# Minibinder design on a helical face of a PadR domain

The binder covers a largely nonpolar patch formed by several target helices, with a loop along one edge. The target is a PadR transcription regulator N-terminal domain-containing protein from Gemmatimonadota, and the binder is a 71-residue helical miniprotein. All structures and binding effects here are computed, not measured.

Target sequence: MSPVRLTHATALILQALASGSRHGFQIMDVTGLASGTVYPVLRRLEREKAVASEWEDEDAAHEAGRRRRRIYGLTPSGQLLAEQARQRLAATQRVLAGGALGSMGPNGGRGG

Starting binder: SVERLRRMVSFLQFILQLYVVSIAEALIEDTPGSRRRVRRLRRQYRRALRKYRRVVRELRRAERREHHHHH

Predicted complex (target, then binder):
Amino acid sequence: MSPVRLTHATALILQALASGSRHGFQIMDVTGLASGTVYPVLRRLEREKAVASEWEDEDAAHEAGRRRRRIYGLTPSGQLLAEQARQRLAATQRVLAGGALGSMGPNGGRGG
Amino acid sequence: SVERLRRMVSFLQFILQLYVVSIAEALIEDTPGSRRRVRRLRRQYRRALRKYRRVVRELRRAERREHHHHH
Repeated sequence: MSPVRLTHATALILQALASGSRHGFQIMDVTGLASGTVYPVLRRLEREKAVASEWEDEDAAHEAGRRRRRIYGLTPSGQLLAEQARQRLAATQRVLAGGALGSMGPNGGRGG
Repeated sequence: SVERLRRMVSFLQFILQLYVVSIAEALIEDTPGSRRRVRRLRRQYRRALRKYRRVVRELRRAERREHHHHH
């Protein structure tokens, strides 16, 4: 059993939350992921305690003329997972830079 | 607002880099499922790229307005 399974979509969603996105719409907008991907991942991350959610502030929703929405945030463990995802991507970039396919070179930039 | 746009551009550049890495990984691995995944990743990448381009345009307009009025 792997300690963490980090799919592409999961990594993007973690990064969006780490950067301040709070709603599914914001996550979709900045990541390019569709709702059918974003919400199942958020549910899984919440079950795994990497994400917590609460209802949007009533005044904010009212000011926008909307019903309240779920606001998502990283828990302390989710913040660690987001950092781990960044580190894994950096390592992958280095391997790809070291001589892999030409999709820009190896996964970790030029070094490597 | 210019500051906020700059942060958004930097973040979107990072998002695009994540897509490039994931597409490269899928291209290196050539399982039957990886071609379908590459097509999905490319569609998602194009959406993220469109957002990036819009934000870059907004930033450049905001910077021009600041420079024009200031200098």

Binder helix 1 lies across target H8, L12, Q15, V30 and L89, while helix 2 runs beside target D29, G32 and L33. Each mutant is made from, and compared with, the best design so far, called the template. Replacements always refer to the binder.

## I28V and R47W

Binder I28 grazes target L96, and R47 hydrogen-bonds to the backbone of target G32. The mutant is predicted to bind far worse, and it cannot be placed reliably on the target. Losing arginine's long, flexible hydrogen-bond donor may matter, but the replacements are not tested separately.

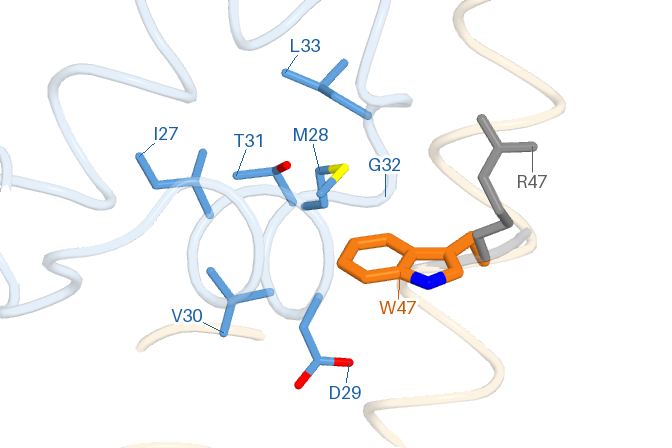
R47W near target D29 to L33, with the mutant overlaid on the earlier pose (old side chain gray, new orange, target residues blue). The close-ups each come from a single predicted structure, whose polar contacts are dashed; the description keeps to bonds found in a majority of the models.

## F14L

Binder F14 rests against target Q15 and R86. The replacement is computed to be highly favorable and enters the template. Leucine keeps the same partners, so the contacts do not explain the gain; a smaller side chain may simply fit more easily.

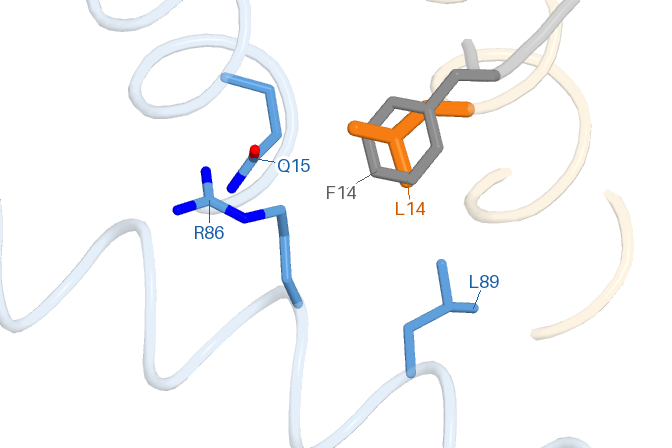
F14L beside target Q15, R86 and L89.

## L12I

Binder L12 touches target V30. This mutant is far inferior by the score. Isoleucine makes no lasting target contact, and binder L18 loses target A11. In this template, branching nearer the backbone may keep the side chain from reaching V30.

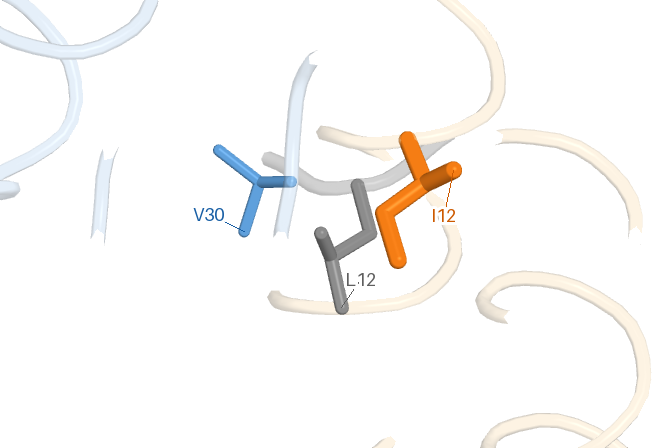
L12I next to target V30.

## R47Y

Binder R47 donates a hydrogen bond to the target G32 backbone. With tyrosine, the design is predicted to bind worse. Y47 lies against G32 and hydrogen-bonds to target D29, including its backbone. These bonds apparently do not make up for arginine's bond or its positive charge near the acidic D29.

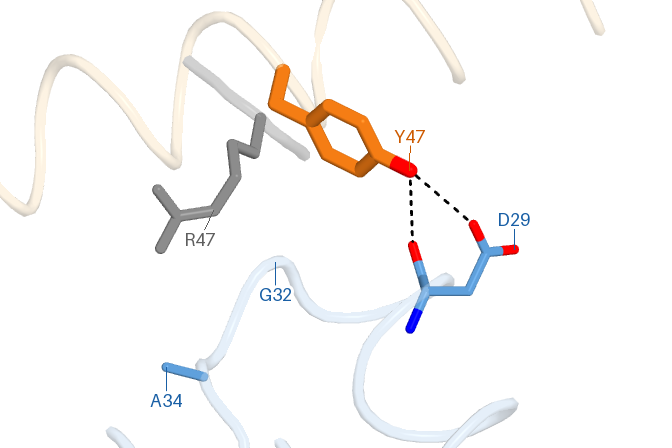
R47Y with target D29, G32 and A34.

## L12A and L41V

Binder L12 meets target V30, and L41 meets target H8. Shortening both is computed to be strongly unfavorable. V41 retains H8, but A12 has no stable partner. Binder Y19 loses its packing and S22 its hydrogen bond with H8, while contacts appear with target Q15, R88 and L96. This suggests that helix 1 shifts.

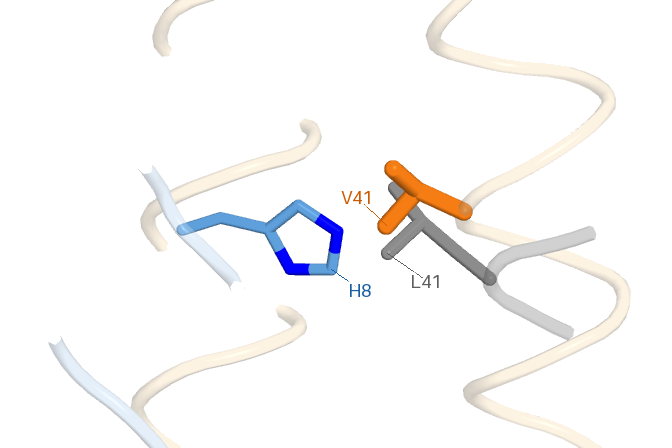
L41V beside target H8.

## Q17A, S22K and R47N

Binder Q17 touches target L89, S22 hydrogen-bonds to target H8, and R47 bonds to the target G32 backbone. The mutant is predicted to bind much worse, with no dependable bound arrangement. Lysine could crowd H8 and asparagine could fall short of G32, but neither effect is isolated.

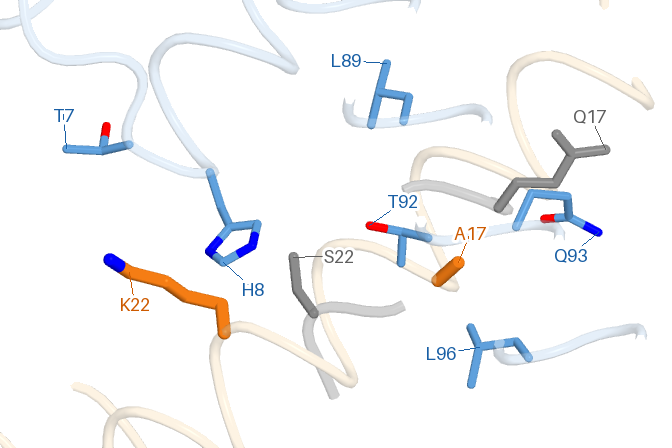
S22K and Q17A near target H8, L89, T92 and Q93.

## I15V, L18F and S22A

Binder I15 contacts target L12 and T31, L18 contacts target A11, L12 and L89, and S22 hydrogen-bonds to target H8. The combination is superior by the score and becomes the template. F18 keeps leucine's partners and adds target Q15 and A85. V15 retains target L12, and A22 still touches H8, now without a hydrogen bond. Fuller packing by the ring is a plausible cause, though the credit belongs to the set.

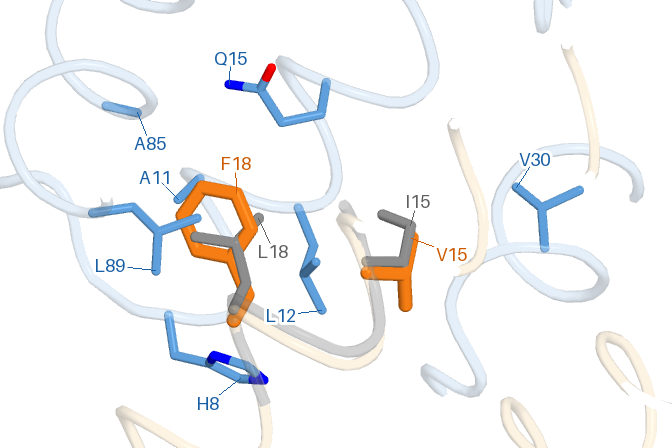
L18F and I15V among target A11, L12, Q15, A85 and L89.

## F11W

Binder F11 sits against target Q15, A16, S19 and V30. Predicted binding is far worse with tryptophan. W11 gains a hydrogen bond to the V30 backbone but loses S19. Binder M8 and L12 also leave V30, and R47 loses its bond to target G32. The larger ring probably pushes the binder away from this edge.

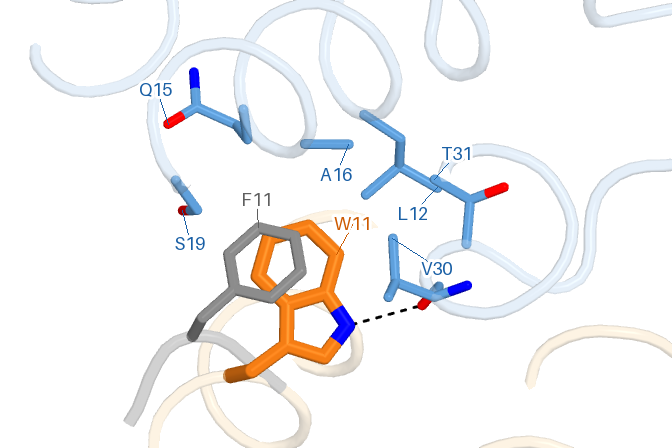
F11W with target Q15, A16, S19 and V30.

## L12Q

Binder L12 leans on target V30. The score is essentially unchanged, so leucine stays. Glutamine hydrogen-bonds to the V30 backbone, while binder M8 loses contact with that residue. A polar side chain seems acceptable here if it can reach the backbone.

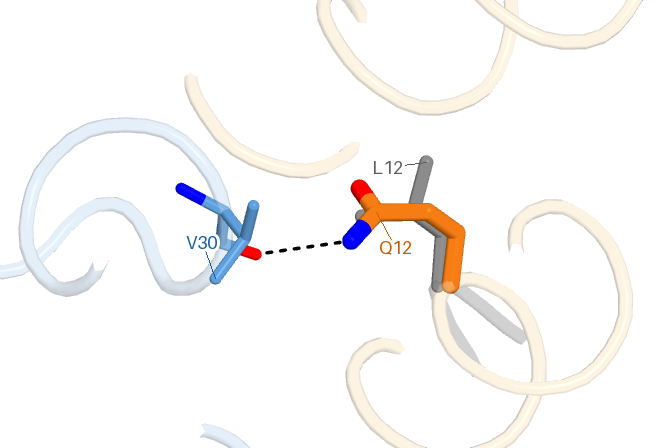
L12Q next to target V30.

## F18E and Y19H

Binder F18 covers target A11, L12, Q15, A85 and L89. Y19 touches target H8 and L12 and hydrogen-bonds to the target T31 backbone. The pair is computed to be very unfavorable. H19 keeps tyrosine's contacts, and both new residues hydrogen-bond to H8. E18 forms a salt bridge with target R88 but gives up A11, Q15 and A85. Putting a charge on this mostly nonpolar patch likely costs more than the new bonds return.

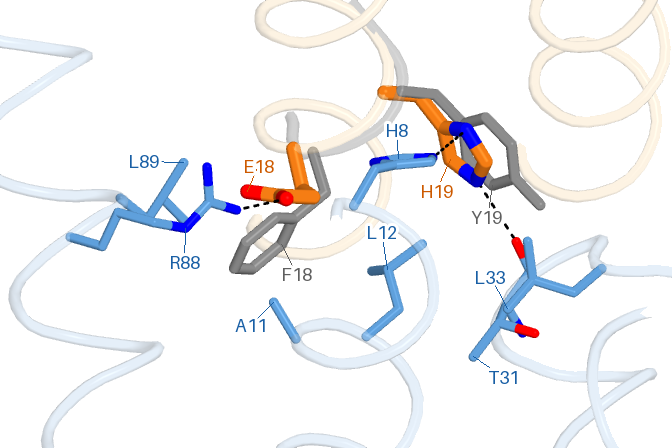
F18E and Y19H near target H8, L12, T31, R88 and L89.

## F11L and Q44E

Binder F11 contacts target Q15, A16, S19 and V30, and Q44 touches target G32. This mutant is predicted to bind better, and both replacements are carried forward. Each new residue keeps the old partners, while binder V21 gains target L96. That may reflect a small adjustment of the helix, but the contacts do not show which replacement helps.

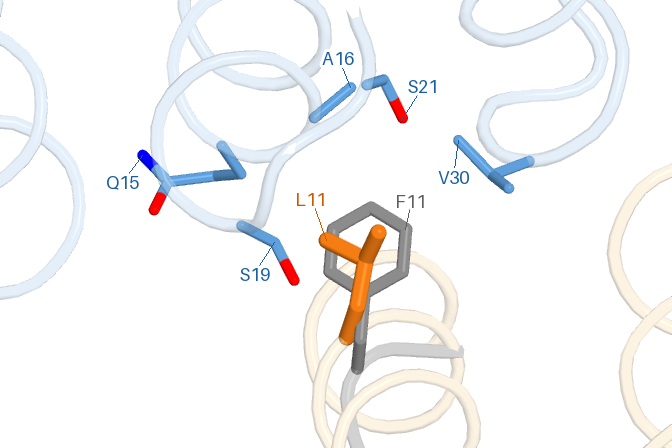
F11L with target Q15, A16, S19 and V30.

## R7I, L12I and V15I

Binder R7 only brushes target S19, L12 touches target V30, and V15 meets target L12 and T31. The mutant scores about level with the template, which is kept. I7 remains peripheral, I15 adds V30, and I12 now holds its V30 contact. The earlier penalty for L12I thus seems to depend on its surroundings, although these replacements could also offset one another.

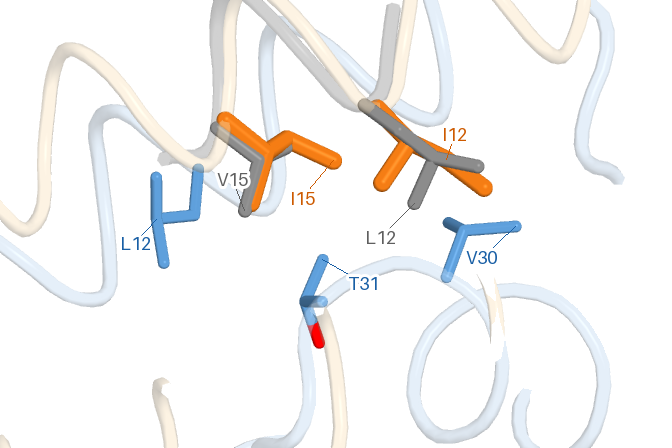
V15I and L12I beside target L12, V30 and T31.

## L12W

Binder L12 again starts against target V30. By the score, tryptophan is greatly inferior. W12 instead contacts target H8 and L12 and hydrogen-bonds to the target T31 backbone. Binder L14 loses target R86, and E44 and R47 lose their packing against target G32. The bulky ring appears to force a different seating of the binder.

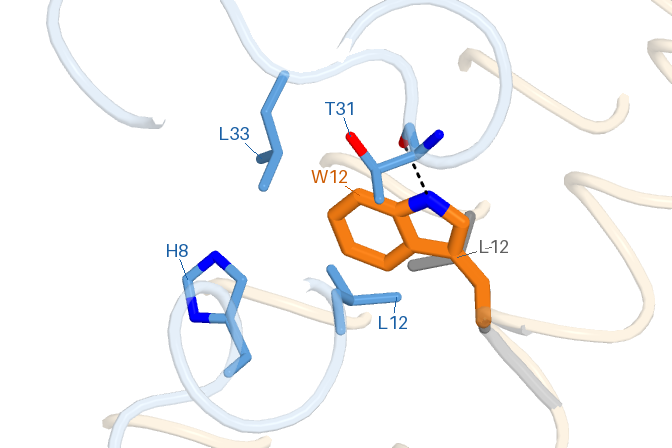
L12W near target H8, L12, T31 and L33, with the old binder overlaid on the new pose.

## Y19Q and V21N

Binder Y19 touches target H8 and L12 and bonds to the target T31 backbone, while V21 contacts target L89, T92 and L96. The change is computed to be unfavorable. Q19 keeps H8 and the T31 bond but loses L12. N21 hydrogen-bonds to the L89 backbone but loses T92 and L96. Reduced nonpolar packing at either position could account for the result.

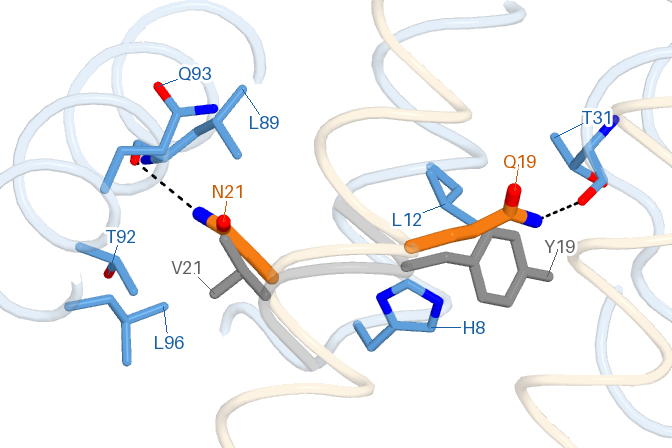
V21N and Y19Q with target H8, L12, T31, L89, T92 and L96.

## Y19P and E44I

Binder Y19 spans target H8, L12 and T31, and E44 lies against target G32. The mutant is predicted to bind far worse, and its position on the target is uncertain. Proline is the likelier cause, since it removes the ring and hydroxyl and tends to kink a helix, but E44I is not tested alone.

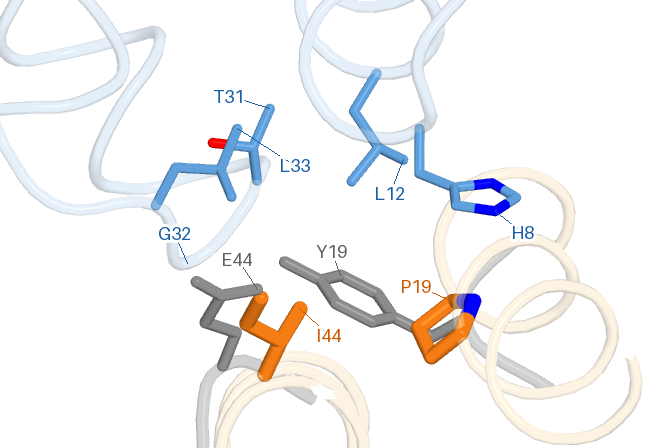
Y19P and E44I near target H8, L12, T31, G32 and L33.

## L11F and A24L

Binder L11 contacts target Q15, A16, S19 and V30, and A24 is at the fringe of target L96. Predicted binding hardly changes, and the template stands. F11 has the same partners as leucine, L24 still only skims L96, and binder E44 gains target L33. Phenylalanine's acceptable return cautions against crediting the earlier gain to F11L alone.

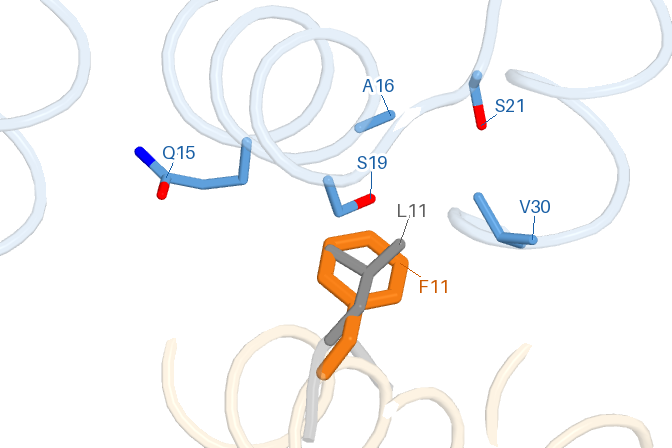
L11F with target Q15, A16, S19 and V30.

## The resulting design

The best design carries F11L, F14L, I15V, L18F, S22A and Q44E. It is predicted to bind far better than the starting binder, and its interface is modelled with confidence.

Final binder: SVERLRRMVSLLQLVLQFYVVAIAEALIEDTPGSRRRVRRLRREYRRALRKYRRVVRELRRAERREHHHHH

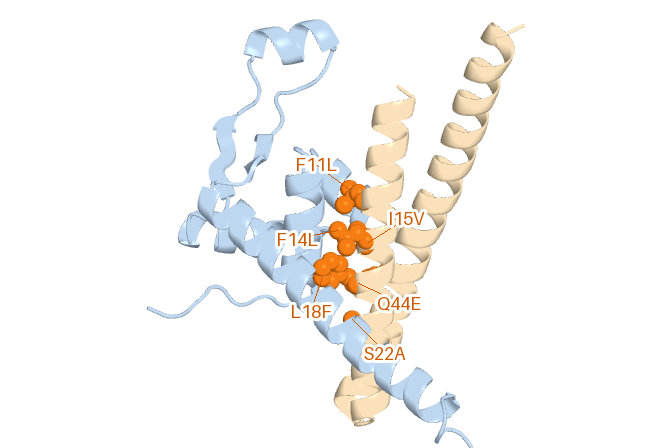
The final complex, with the target pale blue, the binder pale orange and side chains that differ from the start as orange spheres.

## What this target wants

The predictions favor a well-fitted, mostly nonpolar face on binder helix 1. Leucine at binder position 14, against target Q15 and R86, is the clearest single gain. Position 11 takes leucine or phenylalanine. Position 12 needs to reach target V30, as leucine and glutamine do and isoleucine does only in some settings.

Mutants with several replacements give less direct support for the rest of this face. They favor phenylalanine at binder position 18 over target A11, L12, A85 and L89, and tyrosine at 19 between target H8, L12 and the T31 backbone. Valine or isoleucine suits position 15, valine suits 21, and a small residue suits 22.

On binder helix 2, the predictions favor keeping R47 at the target G32 backbone. The final model also has binder L41 on target H8, E44 on G32 and K51 in a salt bridge with target D29, though their separate contributions are unknown.

The computed results argue against tryptophan at binder position 11 or 12 and, less directly, against glutamate at 18 or proline at 19. New hydrogen bonds and salt bridges generally bring no predicted gain here when they displace existing packing.